# Antibody Fv mutants against a Pseudidiomarina addiction module protein

Target, addiction module protein from Pseudidiomarina: MNLDAILRDPSAAYEKPDDILNDSNLSYDEKLEVLEQWEYDALELQVATDENMPGAKEVPLDDILAAKKKLKTKKPLK

Starting Fv, with heavy and light chains each numbered sequentially: VH: EVQLQQSGAELVKPGASVKISCKASGYTKYNQAINWVKQSRGKSLEWIGYIKPSDGETNYNQRFKGKATLTVDKSSSTAYIQLNSLTSEDSAVYYCARPIIMGGSMTYYWGQGTSVTVSS VL: DIVMTQTTSSLSASLGDRVTISCRASQDFTYLLNWYQQKPDGTVKLLLYYVDEKASGVPSRFSGSGSGTDYSLTISNLEPEDIATYYCQQLQRAPRTFGGGTKLEIK

Backbone model:
């Protein structure tokens, strides 16, 4: 699956945020971009769930933020 | 850099409608939401709702359903709020705003505000 | 709706002071709380998000804390450009709601 398709809906491409960390097809910057897109979508979905929007992404924002912290420990040095 | 440029001040009569524009520059991300916020003179901020330019999805504060209609023109990267059946209670400054999460942090860009004055 | 209360509507302080602005929620929520600065000219910017994370370009003298229903913004070394009104906002439950604001003046 290409990066564009992943960014349109990260929750469709991965079961959980930690799975992104193990995707050998993504660079560090690409993994961060996917996690940040998922973070943004989760923020909007939390507001939208009060609008009774069924089938929304159920991954808590906590898991996304934890995966971002893990990713930062692996940042390539320049 | 992202900027949100709003249309100019409006002086209108009760019962009229007004449409405020918010043009985004530097917009490049998927699923970005444009939020709208009302600030009445000397009062706090009230969240009106958001619209996603990518698909037109909206989410309204219940207090503004029927008063406000959010739309987007994808070709011009412009979001709009239309306010209907104006009364003096609609006199306020209206802001558009969008969060951006990138590079490990969040920035929240706000437009300059649009003053709406409803006078008899 | 979650009501956000800033009990202090106006605060006067001296340059170099440490000031703390409080924000209380009517219900528990997690960490989806922002702080905004509105300058006298109406310009608004994000200072802090997720309670204590600094937005890009925000000086180190700004910090946030809190949990549950009680949250605060601290300015550790007050400077003239900090004359503004400060608002908290919860983002956990629609409608997203703001506190009433705390106007900070330099005496």
């Amino acid at each position: 699956m290409n990066l564009d398709a992943i960014l349109r809906d990260p929750s469709a491409a991965y079961e959980k945020p930690d799975d992104i960390l193990n995707d050998s097809n993504l660079s560090y910057d690409e993994k961060l971009e996917v996690l940040e897109q998922w973070e943004y979508d989760a923020l909007e979905l939390q507001v939208a769930t009060d609008e009774n929007m069924p089938g929304a992404k159920e991954v808590p924002l906590d898991d996304i933020l934890a995966a971002k912290k893990k990713l930062k420990t692996k940042k390539p040095l320049k | 850099e992202v900027q949100l440029q709003q249309s100019g001040a409006e002086l209108v009569k009760p019962g009229a409608s007004v449409k405020i524009s918010c043009k985004a520059s530097g917009y490049t991300k998927y699923n970005q939401a444009i939020n709208w916020v009302k600030q009445s003179r000397g009062k706090s901020l009230e969240w009106i709702g958001y619209i996603k330019p990518s698909d037109g999805e909206t989410n309204y504060n219940q207090r503004f359903k029927g008063k406000a209609t959010l739309t987007v023109d994808k070709s011009s990267s412009t979001a709009y709020i239309q306010l209907n059946s104006l009364t003096s209670e609609d006199s306020a400054v209206y802001y558009c705003a969008r969060p951006i999460i990138m590079g490990g942090s969040m920035t929240y860009y706000w437009g300059q505000g649009t003053s709406v004055t409803v006078s008899s | 709706d979650i009501v956000m209360t800033q009990t202090t509507s106006s605060l006067s302080a001296s340059l170099g002071d440490r000031v703390t602005i409080s924000c209380r929620a009517s219900q528990d929520f997690t960490y989806l709380l922002n702080w905004y600065q509105q300058k006298p000219d109406g310009t608004v910017k994000l200072l802090l998000y997720y309670v204590d994370e600094k937005a890009s370009g925000v000086p180190s003298r700004f910090s946030g804390s809190g949990s549950g229903t009680d949250y605060s913004l601290t300015i550790s070394n007050l400077e003239p450009e900090d004359i503004a009104t400060y608002y908290c906002q919860q983002l956990q439950r629609a409608p997203r709601t703001f506190g009433g604001g705390t106007k900070l003046e330099i005496k």

Every structure and binding outcome described here was computed rather than measured.

## Mutant 1

For heavy Lys29Arg with light Leu91Met, predicted binding strength grew. Heavy Arg29 in CDR-H1 kept the salt bridge to target Glu33 and also packed against it. In CDR-L3, light Leu91 had only grazed target Val47, whereas methionine rested on target Leu43. Heavy Tyr50 stopped packing against target Glu44. Either change may have helped through added packing, and both entered the baseline.

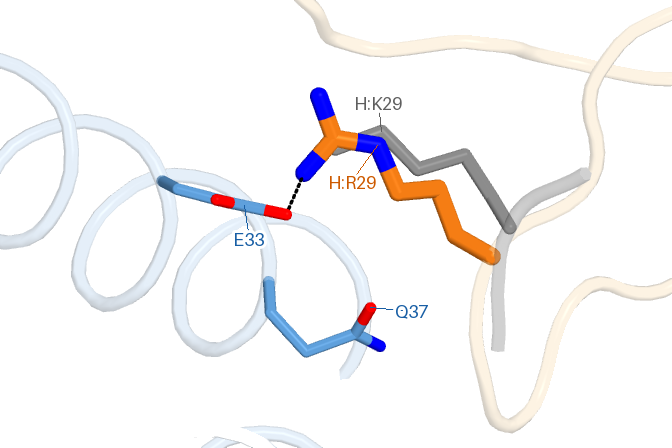
Heavy Lys29Arg near target Glu33 and Gln37, with the old side chain gray, the new one orange and target residues blue. The close-ups each come from a single predicted structure, whose polar contacts are dashed; the discussion ignores those that don't recur across predictions.

## Mutant 2

Heavy Tyr30Leu with heavy Ile101Arg was predicted to be strongly detrimental to binding. Heavy Tyr30 had hydrogen-bonded to target Asp4 and Gln37 and lain against target Leu7 and Arg8, while leucine held no lasting contact. In CDR-H3, heavy Arg101 formed a salt bridge to target Glu36 but gave up isoleucine's packing on target Glu39 and Tyr40. The pose shifted, and the losses apparently outweighed the new charge pair. Neither change was kept.

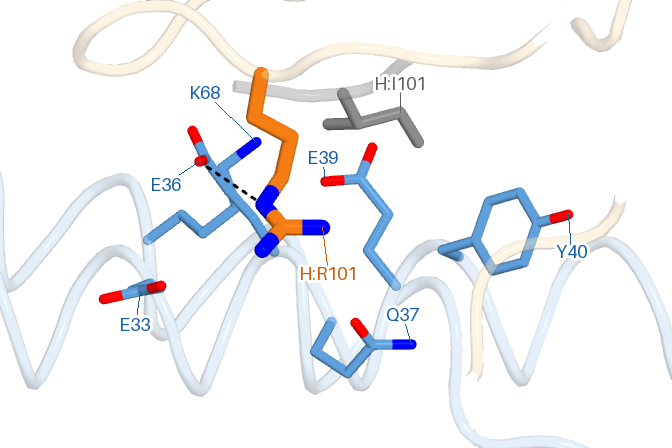
Heavy Ile101Arg with target Glu36, Gln37, Glu39 and Tyr40.

## Mutant 3

Carrying heavy Ala33Asn and light Tyr31Phe, the binder was impaired in predicted binding relative to the baseline. Heavy Asn33 added a hydrogen bond and packing to target Glu44. In CDR-L1, light Phe31 still covered target Leu61, Asp62 and Leu65 but lacked the hydroxyl to bond with Asp62. Heavy Asn31 also lost its hydrogen bond to target Asp41. The pair was dropped.

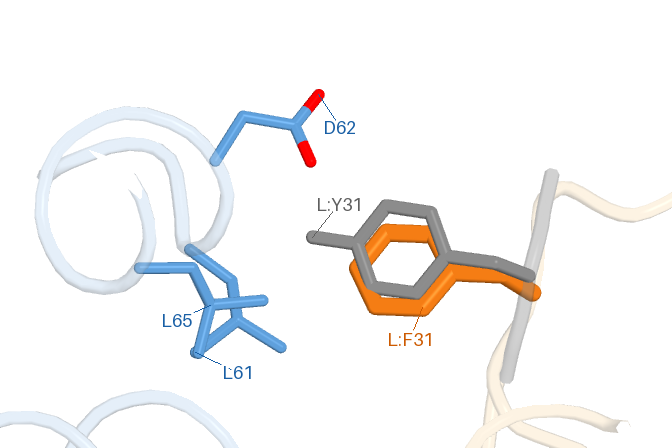
Light Tyr31Phe with target Leu61, Asp62 and Leu65.

## Mutant 4

For heavy Gly103Val with light Arg96Phe, computed binding strength shrank sharply. The heavy Gly103 backbone had hydrogen-bonded to target Glu36, and light Arg96 had formed a salt bridge with target Glu44. The mutant could not be placed reliably on the target, so a lost charge pair or a distorted CDR-H3 remained conjecture. The baseline stood.

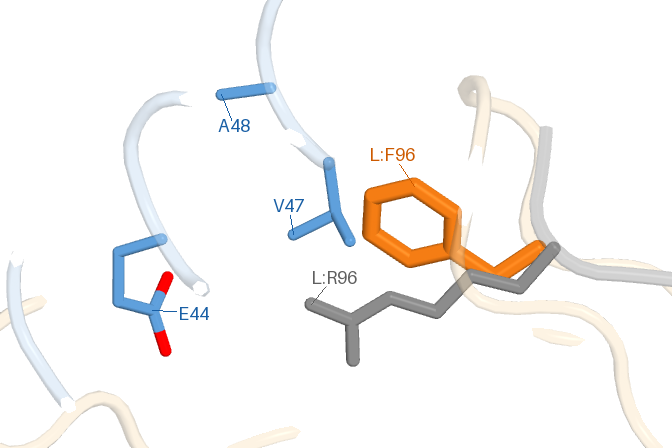
Light Arg96Phe with target Glu44, Val47 and Ala48.

## Mutant 5

Applied to the baseline, heavy Asn31Tyr with light Gln92Pro was predicted to be detrimental. Heavy Tyr31 abandoned asparagine's hydrogen bond to target Asp41 and engaged target Asp4, Leu7, Arg8 and Gln37, while heavy Tyr30 lost much of its hold on that patch. The new ring seemed to displace its neighbor. Light Pro92 gained contact with target Gln46 and Val47, where glutamine had held nothing steadily. Both changes were discarded.

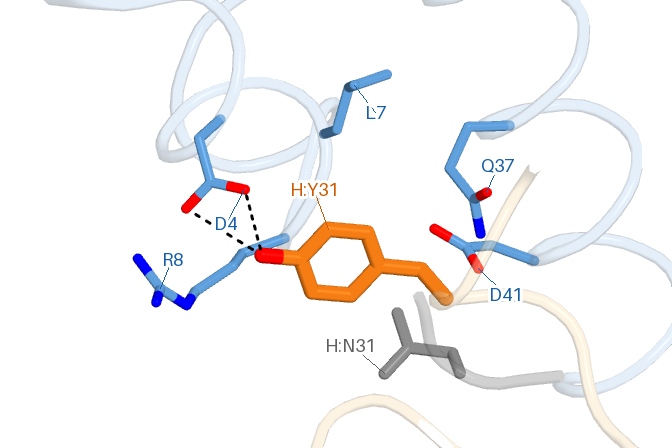
Heavy Asn31Tyr with target Asp4, Leu7, Arg8, Gln37 and Asp41.

## Mutant 6

With heavy Met102Arg and heavy Ser105Arg, the binder was severely impaired in modelled binding. Both CDR-H3 positions merely brushed target Glu36 before and after, so the added charges found no salt bridge. Light Met91 came away from target Leu43. The contacts did not explain so large a drop, and the baseline was retained.

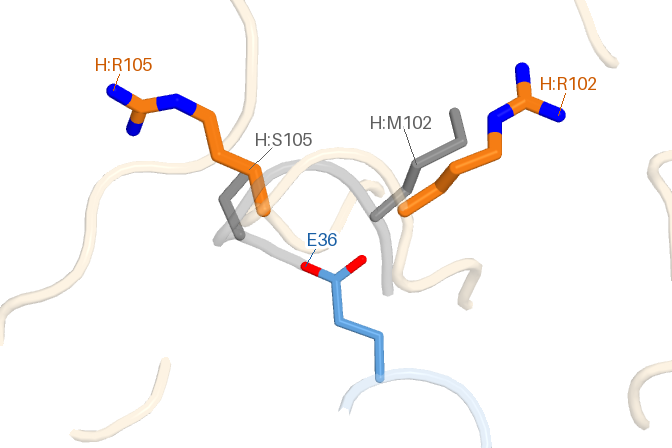
Heavy Met102Arg and Ser105Arg with target Glu36.

## Mutant 7

For heavy Gln32Val with light Arg96Tyr, predicted binding strength fell steeply. Heavy Val32 leaned on target Tyr40 as glutamine had. Light Tyr96 packed against target Val47 but could not replace the salt bridge to target Glu44, a plausible cause of the decline. CDR-H1 also lost hydrogen bonds to target Asp4 and Asp41. Neither change went forward.

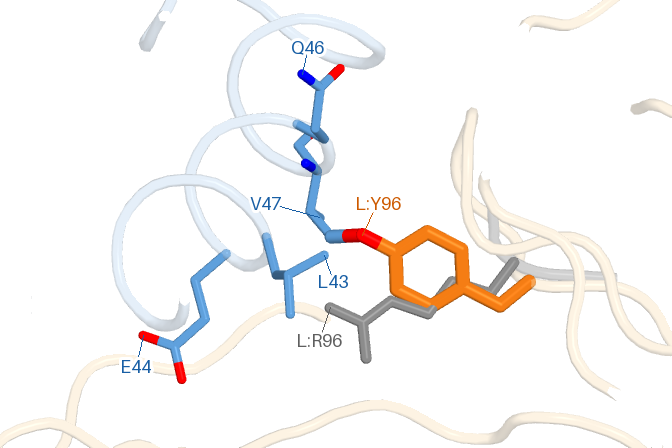
Light Arg96Tyr with target Leu43, Glu44, Gln46 and Val47.

## Mutant 8

Heavy Pro99Leu with light Leu32Val was predicted to be beneficial for binding. At the start of CDR-H3, heavy Pro99 had touched only target Tyr40, while leucine also reached target Leu43 and Glu44. Light Val32 preserved the contact with target Leu43, heavy Met106 joined it there, and heavy Asn35 gained a hydrogen bond to target Glu44. Fuller packing along this helix probably contributed. This mutant became the baseline.

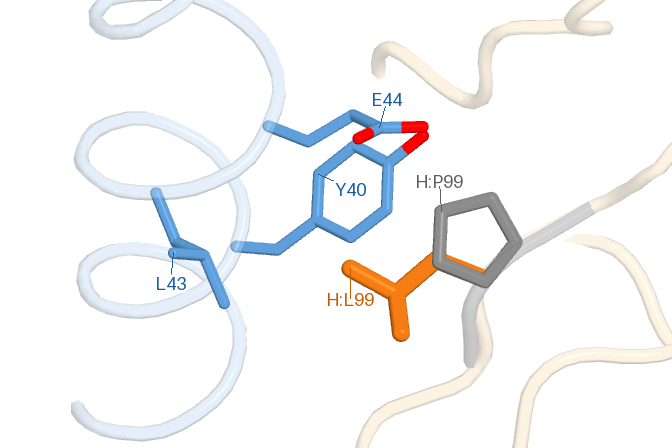
Heavy Pro99Leu with target Tyr40, Leu43 and Glu44.

## Mutant 9

Carrying light Val32Leu and light Gln92Tyr, the binder was essentially unchanged in predicted binding. The restored leucine met target Leu61 instead of Leu43. Light Gln92 had skimmed target Val47, whereas tyrosine hydrogen-bonded to the backbone of target Gly55. Heavy Tyr108 lost its bond to target Glu44, so gains and losses may have cancelled. The baseline stayed.

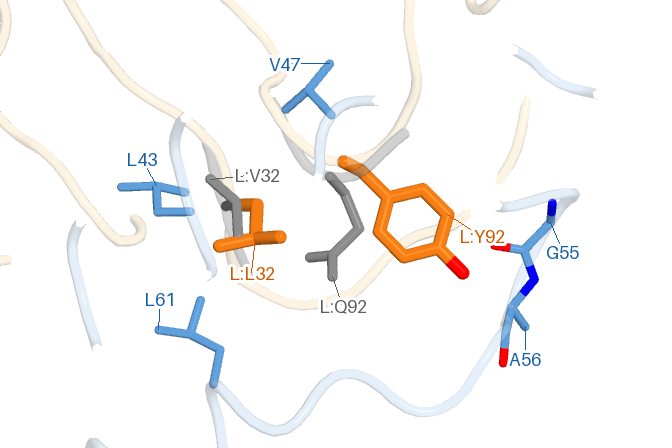
Light Val32Leu and Gln92Tyr with target Leu43, Val47, Gly55 and Leu61.

## Mutant 10

For heavy Ala33Asn with light Tyr31Phe, now on the newer baseline, computed binding strength shrank. Heavy Asn33 again bonded to target Glu44, and light Phe31 kept its packing but lost tyrosine's hydrogen bonds to target Asp62. CDR-H1 lost its bonds to target Asp4 and Asp41, suggesting that the larger residue at heavy position 33 disturbed the loop. The pair was set aside.

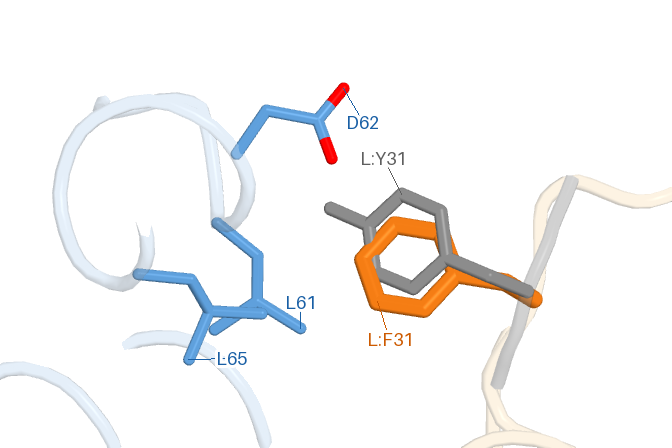
Light Tyr31Phe beside target Leu61, Asp62 and Leu65.

## Mutant 11

Heavy Arg29Phe with light Tyr31Asp was predicted to be roughly neutral for binding. Heavy Arg29 by now only grazed target Glu33 and Gln37, while phenylalanine settled against target Tyr40. Light Asp31 gave up all of tyrosine's steady contacts with target Leu61, Asp62 and Leu65. Either that patch contributed little or the new aromatic packing compensated. Neither change was adopted.

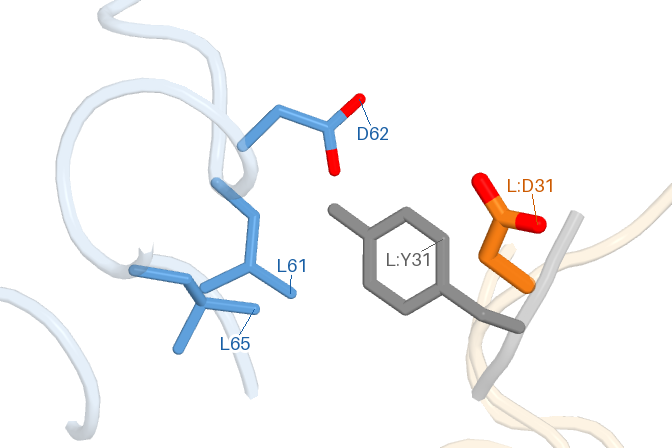
Light Tyr31Asp with target Leu61, Asp62 and Leu65.

## Mutant 12

With heavy Asn31Leu and light Tyr50Ile, the binder was greatly impaired in modelled binding. The nonpolar leucine could not reproduce asparagine's hydrogen bonds to target Asp41 and the target Arg8 backbone, and neighboring heavy Tyr30 lost its hydrogen bonds too. In CDR-L2, light Ile50 retained contact with target Leu65 but lost tyrosine's bond to target Glu39 and its packing on target Glu39 and Leu43. Both changes were rejected.

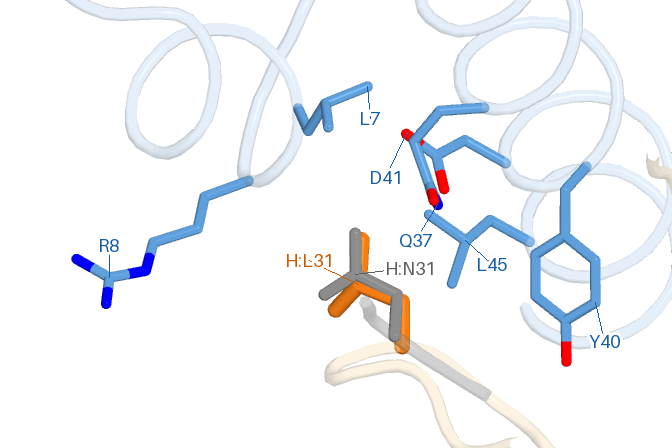
Heavy Asn31Leu with target Arg8, Gln37, Tyr40, Asp41 and Leu45.

## Mutant 13

For light Tyr50Trp with light Arg96Leu, predicted binding strength dropped sharply. The changes removed the hydroxyl suited to target Glu39 and the positive charge paired with target Glu44. No trustworthy pose emerged, so the new contacts could not be read. The baseline held.

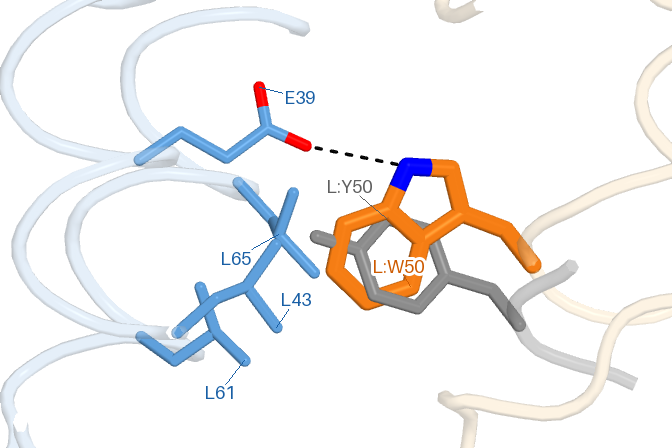
Light Tyr50Trp with target Glu39, Leu43, Leu61 and Leu65.

## Mutant 14

Heavy Tyr30Glu with heavy Tyr50Asn was predicted to be detrimental to binding. Heavy Glu30 sustained none of tyrosine's contacts with target Asp4, Leu7, Arg8 and Gln37, perhaps for want of the ring. In CDR-H2, heavy Asn50 exchanged packing on target Leu45 for a hydrogen bond to target Glu44. Heavy Asn31 also let go of target Asp41 and Leu45. The pair was not kept.

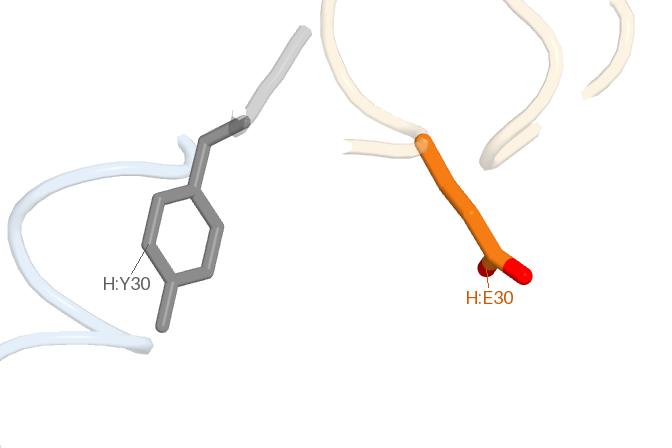
Heavy Tyr30Glu, with the old binder laid onto the new pose and no target residue near enough to draw.

## Mutant 15

Carrying heavy Tyr30Arg and heavy Ala33Pro, the binder was severely impaired in predicted binding. Heavy Arg30 found no stable partner in place of tyrosine's. Heavy Pro33 packed against target Tyr40 and Glu44 but lost alanine's backbone hydrogen bond to Tyr40, possibly because proline has no amide hydrogen. Heavy Asn31 lost its bonds to target Arg8 and Asp41. The baseline remained.

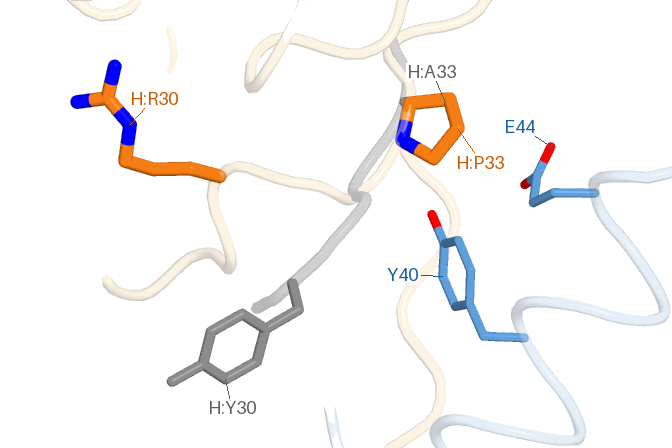
Heavy Tyr30Arg and Ala33Pro with target Tyr40 and Glu44, the old binder laid onto the new pose.

## Final design and target preferences

Mutant 8 was the best design, combining heavy Lys29Arg and Pro99Leu with light Leu32Val and Leu91Met. It was predicted to bind far better than the start, with moderate confidence in its interface.

Final Fv: VH: EVQLQQSGAELVKPGASVKISCKASGYTRYNQAINWVKQSRGKSLEWIGYIKPSDGETNYNQRFKGKATLTVDKSSSTAYIQLNSLTSEDSAVYYCARLIIMGGSMTYYWGQGTSVTVSS VL: DIVMTQTTSSLSASLGDRVTISCRASQDFTYVLNWYQQKPDGTVKLLLYYVDEKASGVPSRFSGSGSGTDYSLTISNLEPEDIATYYCQQMQRAPRTFGGGTKLEIK

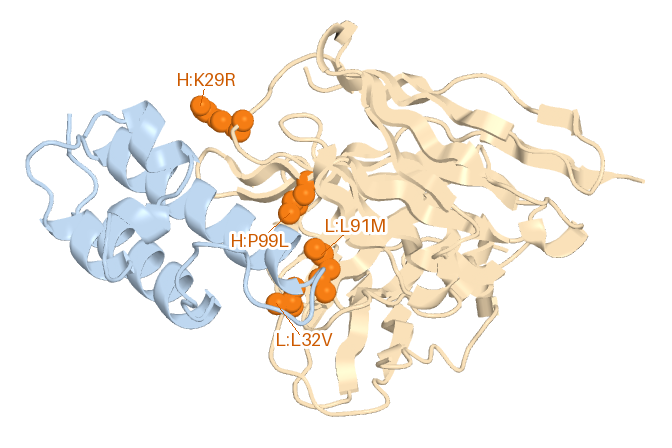
The final complex, with the target pale blue, the binder pale orange and side chains differing from the start as orange spheres.

The predictions favored aliphatic packing on the target helix around Tyr40 and Leu43, supplied by heavy Leu99, Ile101 and Met106 and light Val32 and Met91. They also favored well-placed partners for the surrounding acidic residues: a positive light Arg96 for target Glu44, a small polar heavy Asn31 for target Asp41, a hydroxyl-bearing light Tyr50 for target Glu39, and the backbone of heavy Gly103 and Gly104 for target Glu36. CDR-H1 fared best with tyrosine at heavy position 30, against target Asp4, Leu7 and Arg8, and a compact alanine at heavy position 33. Heavy position 29 and light position 31 appeared more tolerant.

Because changes came in pairs, these single-position preferences remained inferences. The predictions argued against replacing heavy Tyr30, heavy Asn31, heavy Ala33, light Tyr50 or light Arg96, against adding arginines to CDR-H3 merely because the site was acidic, and against new contacts gained at the expense of the CDR-H1 hydrogen bonds.